User: The target is a TerB family tellurite resistance protein from Arcobacteraceae.

Target sequence: MYLNYLEENEKKAFLKLAHMIANSDDEFCDNERIIINSYCNEMGIRDIEFDKNELIDIVAYQFKTDQSRRIVIFELMNIINANGEFKDNERAIIDVLLKEFNIEEKFLNDVKQWSDSMSHLVEQGYKLVISFGTDNDIK

Starting minibinder: QSSSSSSSSARRRFRQFAIDLANFMFRQAAKRMDAEEAEEMAELLVAAVDAVEENPPDESDRKLFEAMFEIYEAARR

Folding the sequences together gives this model.
Amino acid sequence: MYLNYLEENEKKAFLKLAHMIANSDDEFCDNERIIINSYCNEMGIRDIEFDKNELIDIVAYQFKTDQSRRIVIFELMNIINANGEFKDNERAIIDVLLKEFNIEEKFLNDVKQWSDSMSHLVEQGYKLVISFGTDNDIK
Amino acid sequence: QSSSSSSSSARRRFRQFAIDLANFMFRQAAKRMDAEEAEEMAELLVAAVDAVEENPPDESDRKLFEAMFEIYEAARR
Repeated sequence: MYLNYLEENEKKAFLKLAHMIANSDDEFCDNERIIINSYCNEMGIRDIEFDKNELIDIVAYQFKTDQSRRIVIFELMNIINANGEFKDNERAIIDVLLKEFNIEEKFLNDVKQWSDSMSHLVEQGYKLVISFGTDNDIK
Repeated sequence: QSSSSSSSSARRRFRQFAIDLANFMFRQAAKRMDAEEAEEMAELLVAAVDAVEENPPDESDRKLFEAMFEIYEAARR
């Protein structure tokens, strides 16, 4: 959502972190590849070759400002929260980032609440206008 | 140079926010779609964003909102 506020080196570093999240449980699937491509399209950059041996704290060092660091956490948490589950391997990556960025866990909760609120507002609009009074699933 | 530039600037910022919101909505929905449906919605979004960048605001804005609506409907299935 706010990825174009990042500097060019920060966009590449974010993409590395997105790959780390996507590969965190060894279940890299087609949906995760599609989401990675969506990040590339938004940022206007080519995908990278993922290096599983690269250290999270070295990648995190590329983000120099509080704004950039908060954008990174915001974007990663939005995709982690999308299915309502925060997996242990994903949490481990986020915990390293929070420490390196000096960001409190309260920020994670604020991002989750924002994401849930946005989803609810969209659903409410749909129910008020499009699906009002419908008893059947739409196909 | 600067006459209606503030109105034009505000419209450009709103269009960018709409694109950014559409990317957010797509990624939220893509985690819950099957991969074939997610690919179709990704292609729809790319086409809508390209249209916004190449066309007059009124026409391209409609295409972007139509894409966001299609993505939302797919996510409900």

Model: Every structure and binding outcome here comes from computation rather than experiment.

User: How does predicted affinity change with L21→F and Y72→I in the binder?

Model: It rises, so this mutant becomes the parent. L21 only grazes target M1 and M118, while the larger phenylalanine rests against both. I72 keeps target V122 but gives up E123 and Y126, and binder R27 gains a salt bridge to target E75. Better hydrophobic filling at 21 may help, though neither mutation is tested alone.

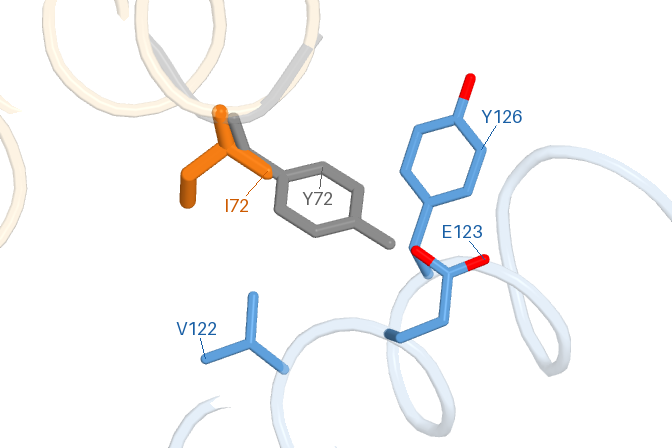
Y72→I beside target V122, E123 and Y126, with the old side chain gray, the new one orange and target residues blue. Only one of the repeated predictions is pictured each time, with dashes for its possible hydrogen bonds; only those that persist from model to model count as bonds in the text.

User: Would F17→Y, N23→L and R76→I disrupt binding?

Model: Yes, severely, in the prediction. Position 17 loses its hold on target M1. L23 still touches target E42, but offers that acid no polar partner. I76 stays against target E123 and Y126, yet cannot form arginine's salt bridge with E123.

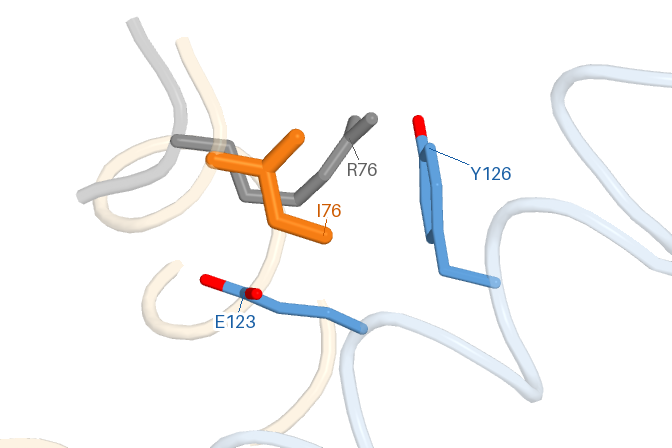
R76→I near target E123 and Y126.

User: Do N23→L and F24→M reduce affinity?

Model: Yes, predicted affinity drops sharply, and no reliable complex emerges. In the parent, N23 meets target E42, and the F24 ring nestles among target M1, F74, N78 and W114. Flexible methionine may replace that flat surface poorly.

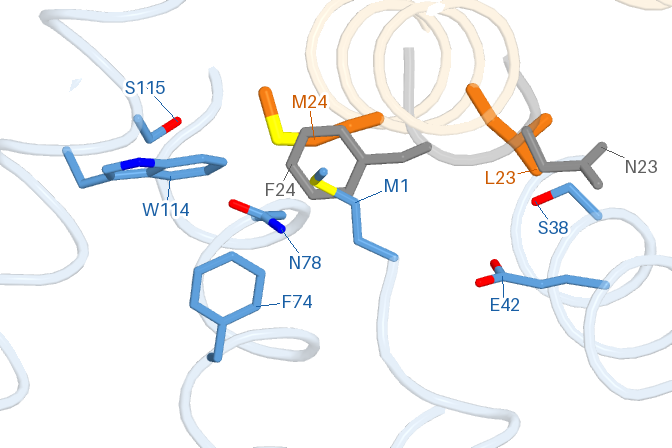
F24→M and N23→L with target M1, E42, F74, N78 and W114.

User: Is the mutant with D20→E and F26→Y an improvement or a regression?

Model: Neither; it is predicted to be on par, and the parent stays. E20 keeps target M1 and no longer sits against the like-charged target E42. Y26 covers target I34 and S38 as phenylalanine does, so the hydroxyl seems tolerated.

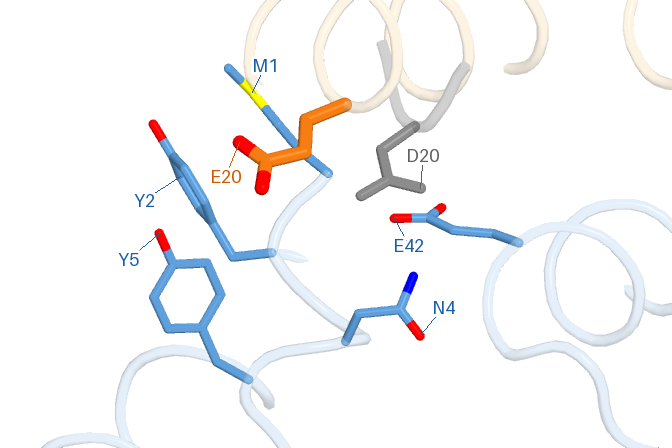
D20→E near target M1, N4 and E42.

User: With R27→L, D34→E and E39→P, would the complex be more or less stable?

Model: Far less stable, by prediction, with no trustworthy pose. The parent's R27 lies along target I35, S38 and Y39, hydrogen-bonds to S38 and pairs with E42 and E75. Leucine can make none of those polar links. Proline removes a salt bridge to target R33 and may distort helix 2, while binder D34 only brushes target N31 to begin with.

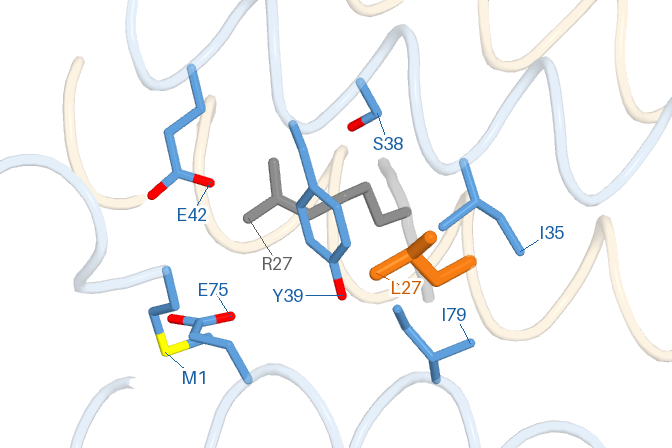
R27→L among target I35, S38, Y39, E42 and E75.

User: Is binding better after R27→I and R76→N?

Model: No, it is predicted to be much worse, and the binder's placement is uncertain. Both mutations remove positive charges that face target acids: E42 and E75 for R27, and E123 for R76.

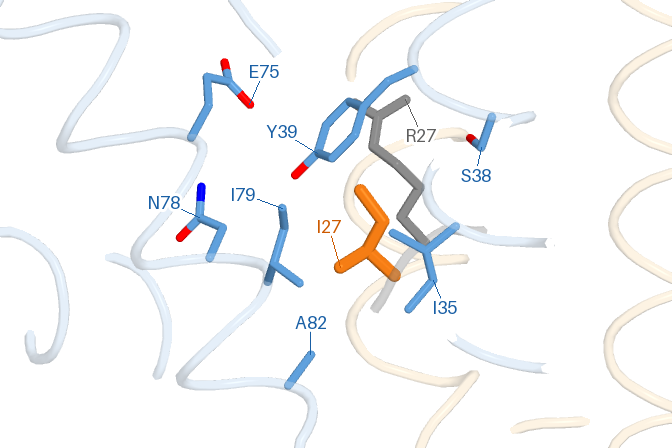
R27→I near target I35, S38, Y39 and E75.

User: What happens to predicted affinity with F24→R and F26→D?

Model: It falls steeply, with no dependable pose. Binder F24 normally touches target M1, F74, N78 and W114, and F26 covers target I34 and S38. Burying charges against these largely nonpolar patches is probably costly.

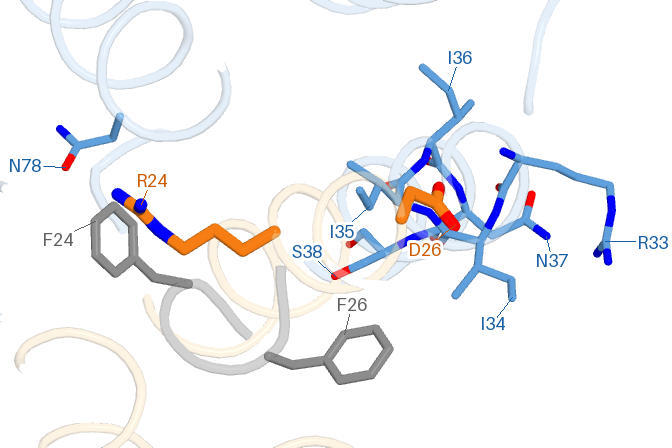
F24→R and F26→D, overlaid on the parent's pose, near target I34, S38 and N78.

User: Would F21→H and R76→K disrupt binding?

Model: Yes, modelled binding suffers badly. H21 still reaches target M1 and M118, but a polar ring probably suits methionines less well. K76 keeps its charge, yet loses the bridge to target E123 and hardly reaches Y126. Binder F17 and D20 also let go of target M1.

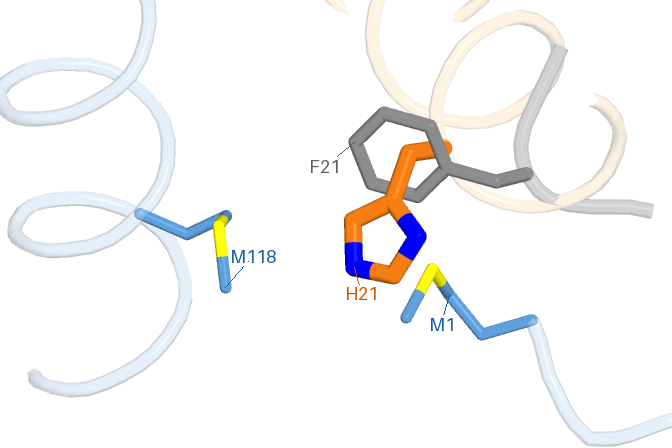
F21→H beside target M1 and M118.

User: Do D20→I and F26→H lower affinity?

Model: Yes, predicted affinity decreases, and the binder shifts. I20 keeps target M1 but leaves E42, while H26 keeps target I34 but leaves S38. Binder R27 also loses its bridge to target E75, which may outweigh removing the repulsion at position 20.

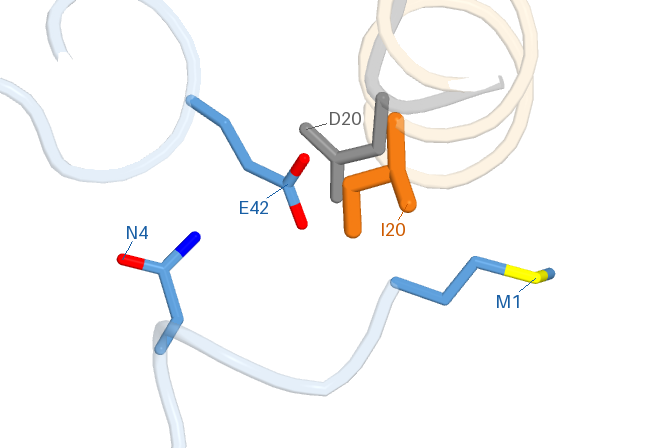
D20→I near target M1, N4 and E42.

User: Are F24→L and I72→V together an improvement or a regression?

Model: A large predicted regression, without a credible pose. Both mutations trim hydrophobic side chains, one facing target M1, F74, N78 and W114, the other target V122. The smaller residues may leave gaps.

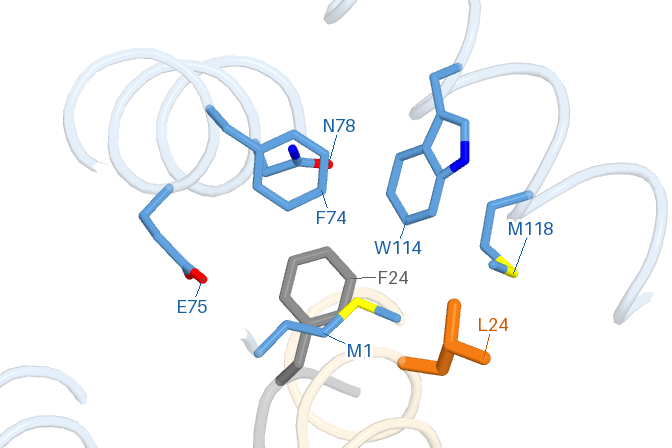
F24→L, overlaid on the parent's pose, among target M1, F74, N78 and W114.

User: Would A35→V, E53→R and E73→A make the complex more or less stable?

Model: More stable, as modelled, and this becomes the parent. V35 rests on target D30, replacing a backbone hydrogen bond to N31. E53 has no lasting contact, but R53 hydrogen-bonds to the backbone of target N41 and E42. A73 trades a hydrogen bond with target Y126 for packing against it. Binder N23 also gains hydrogen bonds to target S38 and N41. These added polar links may explain the gain, but the mutations share the credit.

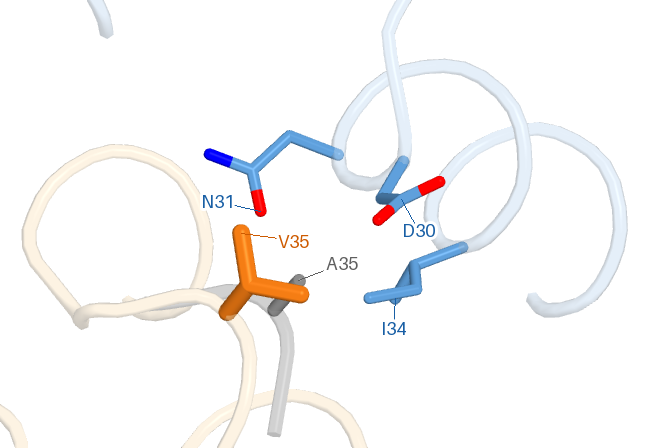
A35→V beside target D30, N31 and I34.

User: Is binding better with R27→Y and V46→I?

Model: No, the prediction is much worse. Y27 retains packing on target I35, S38 and Y39 and hydrogen-bonds to E42 and the S38 backbone, but both salt bridges vanish. I46 touches target N41 as valine does. This suggests that position 27 needs charge as well as bulk.

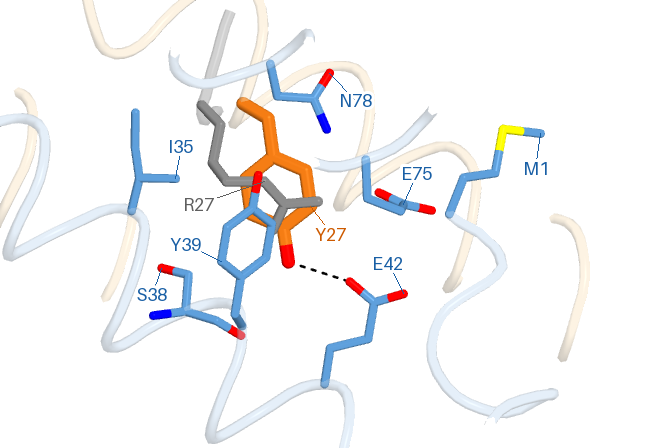
R27→Y among target I35, S38, Y39, E42 and E75.

User: How does predicted affinity respond to N23→K and R27→Q?

Model: It plunges, and no convincing complex forms. Long lysine may not reproduce N23's hydrogen bonds to target S38 and N41, and neutral glutamine cannot form salt bridges with target E42 and E75. A positive charge at 23 does not appear to replace the one at 27.

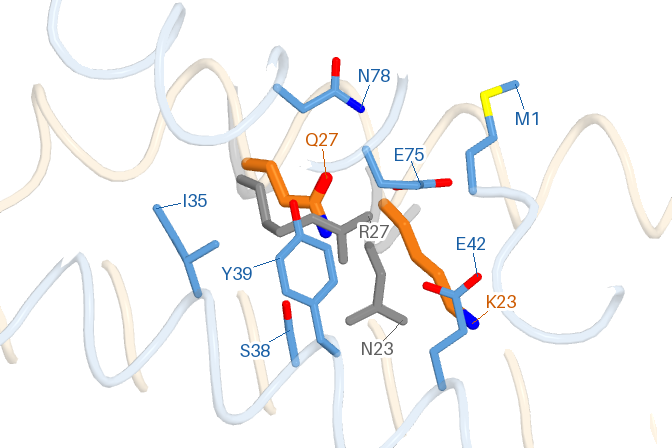
R27→Q and N23→K near target S38, E42 and E75.

User: Would F24→L with E39→A disrupt binding?

Model: Yes, predicted binding is heavily weakened. L24 keeps target M1, N78 and W114, so its contacts alone do not explain the loss. A39 forfeits the bridge to target R33 and only skims I34, and binder N23 loses its hydrogen bonds to target S38.

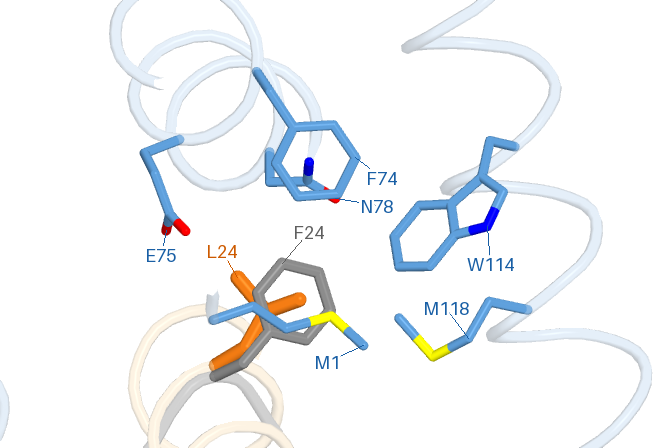
F24→L among target M1, N78 and W114.

User: Do M25→S and V35→L reduce affinity?

Model: Yes, computed affinity drops a long way. M25 reaches target V122, whereas short, polar serine finds no stable partner. L35 still meets target D30. Lost hydrophobic contact is a plausible cause, alongside binder N23's lost hydrogen bonds to target S38.

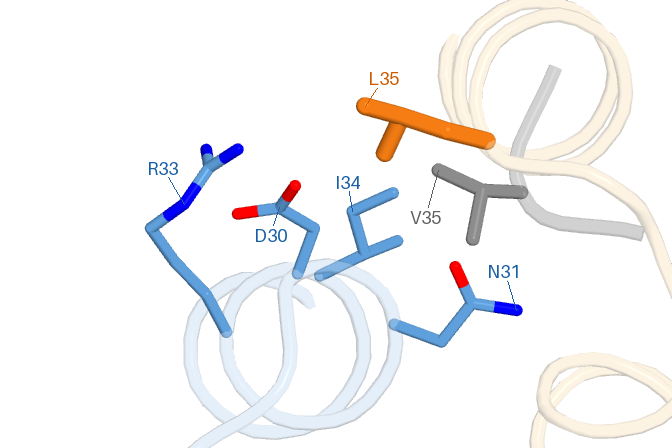
V35→L beside target D30, N31 and I34.

User: Is the mutant with V49→H and A73→V an improvement or a regression?

Model: A major regression in the prediction. V49 sits against target N41, but histidine keeps no consistent contact, perhaps fitting poorly there. V73 touches target Y126 as alanine does. Binder D20 also loses its hydrogen bond to target N4.

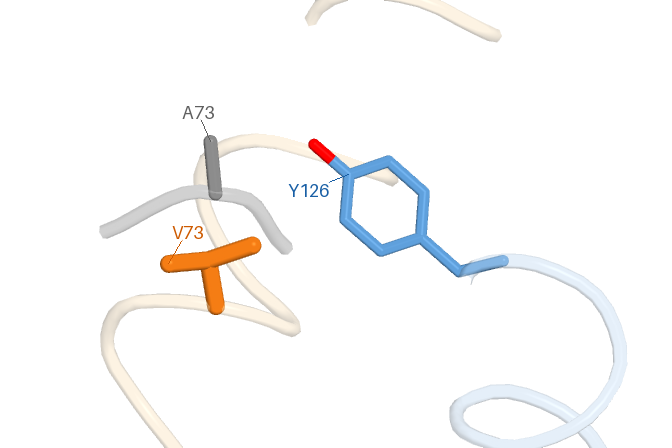
A73→V beside target Y126.

User: With R13→D and F24→Y, is the complex more or less stable?

Model: It is predicted to be more stable, making this the parent. Y24 keeps an aromatic ring against target M1, N78 and W114. Position 13 has no lasting target contact before or after, but neighboring binder R12 now hydrogen-bonds to the target's M1 backbone and lies against Y2 and Y5. The gain may be indirect, through a repositioned loop.

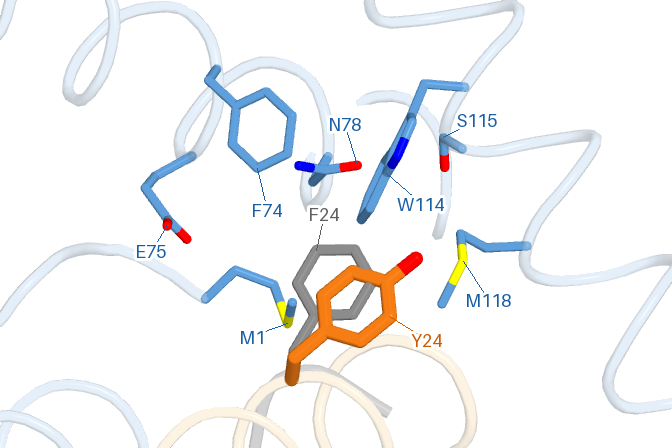
F24→Y among target M1, N78 and W114.

User: Is binding better after R12→H and R27→D?

Model: No, it is predicted to be far worse, with no reliable pose. Histidine may be too short to match R12's reach to target M1, Y2 and Y5. Aspartate reverses the charge facing target E42 and E75, presumably turning attraction into repulsion.

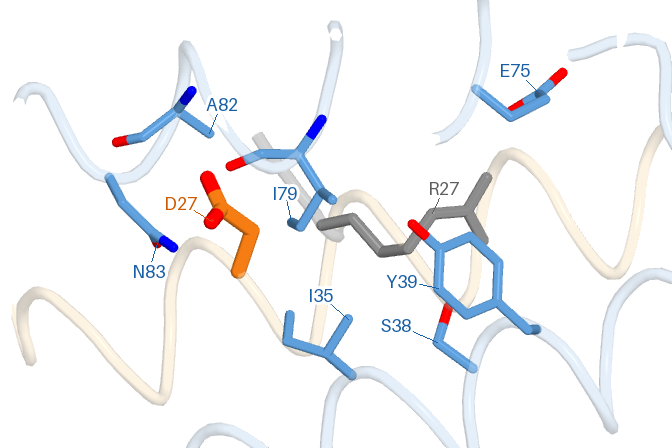
R27→D, overlaid on the parent's pose, near target I35, S38, Y39 and E75.

User: What do Q28→K, E39→L and F69→M do to predicted affinity?

Model: It falls sharply, and the binder moves. K28 hydrogen-bonds to target S115 instead of the N78 backbone. L39 keeps target I34 but loses the bridge to R33. Position 69 has no persistent contact either way, so the altered polar links are likelier causes.

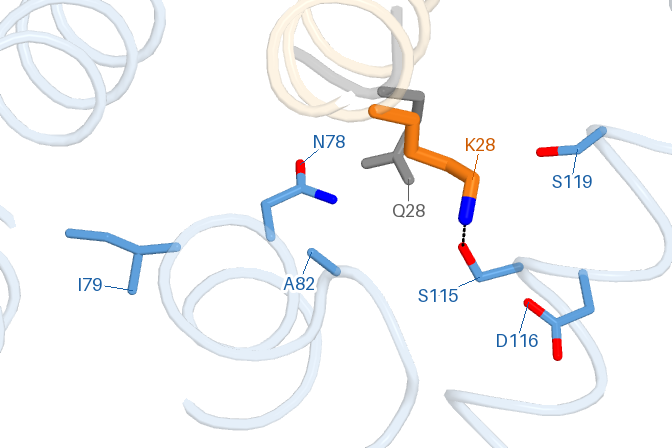
Q28→K near target N78, A82 and S115.

User: Which design is best overall?

Model: The current parent, carrying R13→D, L21→F, F24→Y, A35→V, E53→R, Y72→I and E73→A. It is predicted to bind far better than the start, with a confidently modelled interface.

Final sequence: QSSSSSSSSARRDFRQFAIDFANYMFRQAAKRMDVEEAEEMAELLVAAVDAVRENPPDESDRKLFEAMFEIIAAARR

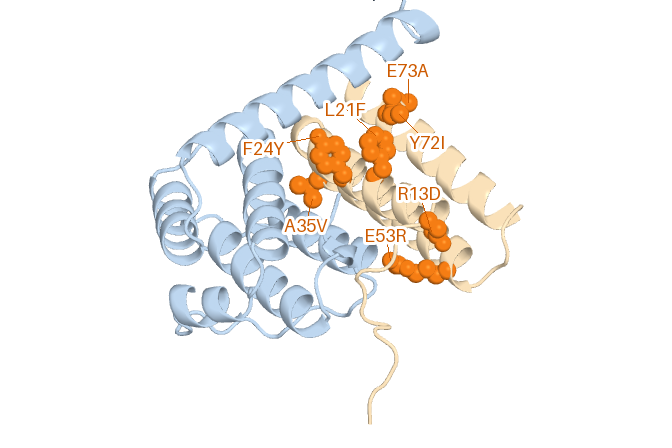
The final complex, with the target pale blue, the binder pale orange and side chains that differ from the start as orange spheres.

User: What does this target want from a binder?

Model: Mutations always come in groups here, so single-position preferences are inferences. On helix 1, the predictions favor arginine at 27, bridging target E42 and E75, and asparagine at 23, hydrogen-bonding to target S38 and N41. Around these they favor phenylalanine at 21 against target M1 and M118, tyrosine or phenylalanine at 24 against M1, N78 and W114, and either ring at 26 against I34. Binder M25 covers target V122, and Q28 holds the target's N78 backbone.

On helix 2, they favor glutamate at 39 for target R33, valines at 35 and 49, and arginine at 53 reaching the target backbone. Binder R12 and R76 extend the interface to target Y2, Y5 and Y126.

They disfavor losing the charge at 27 or 39, replacing N23 or R76, removing the ring at 24, and putting histidine, serine or charged residues into the hydrophobic contacts at 21, 24, 25 and 26.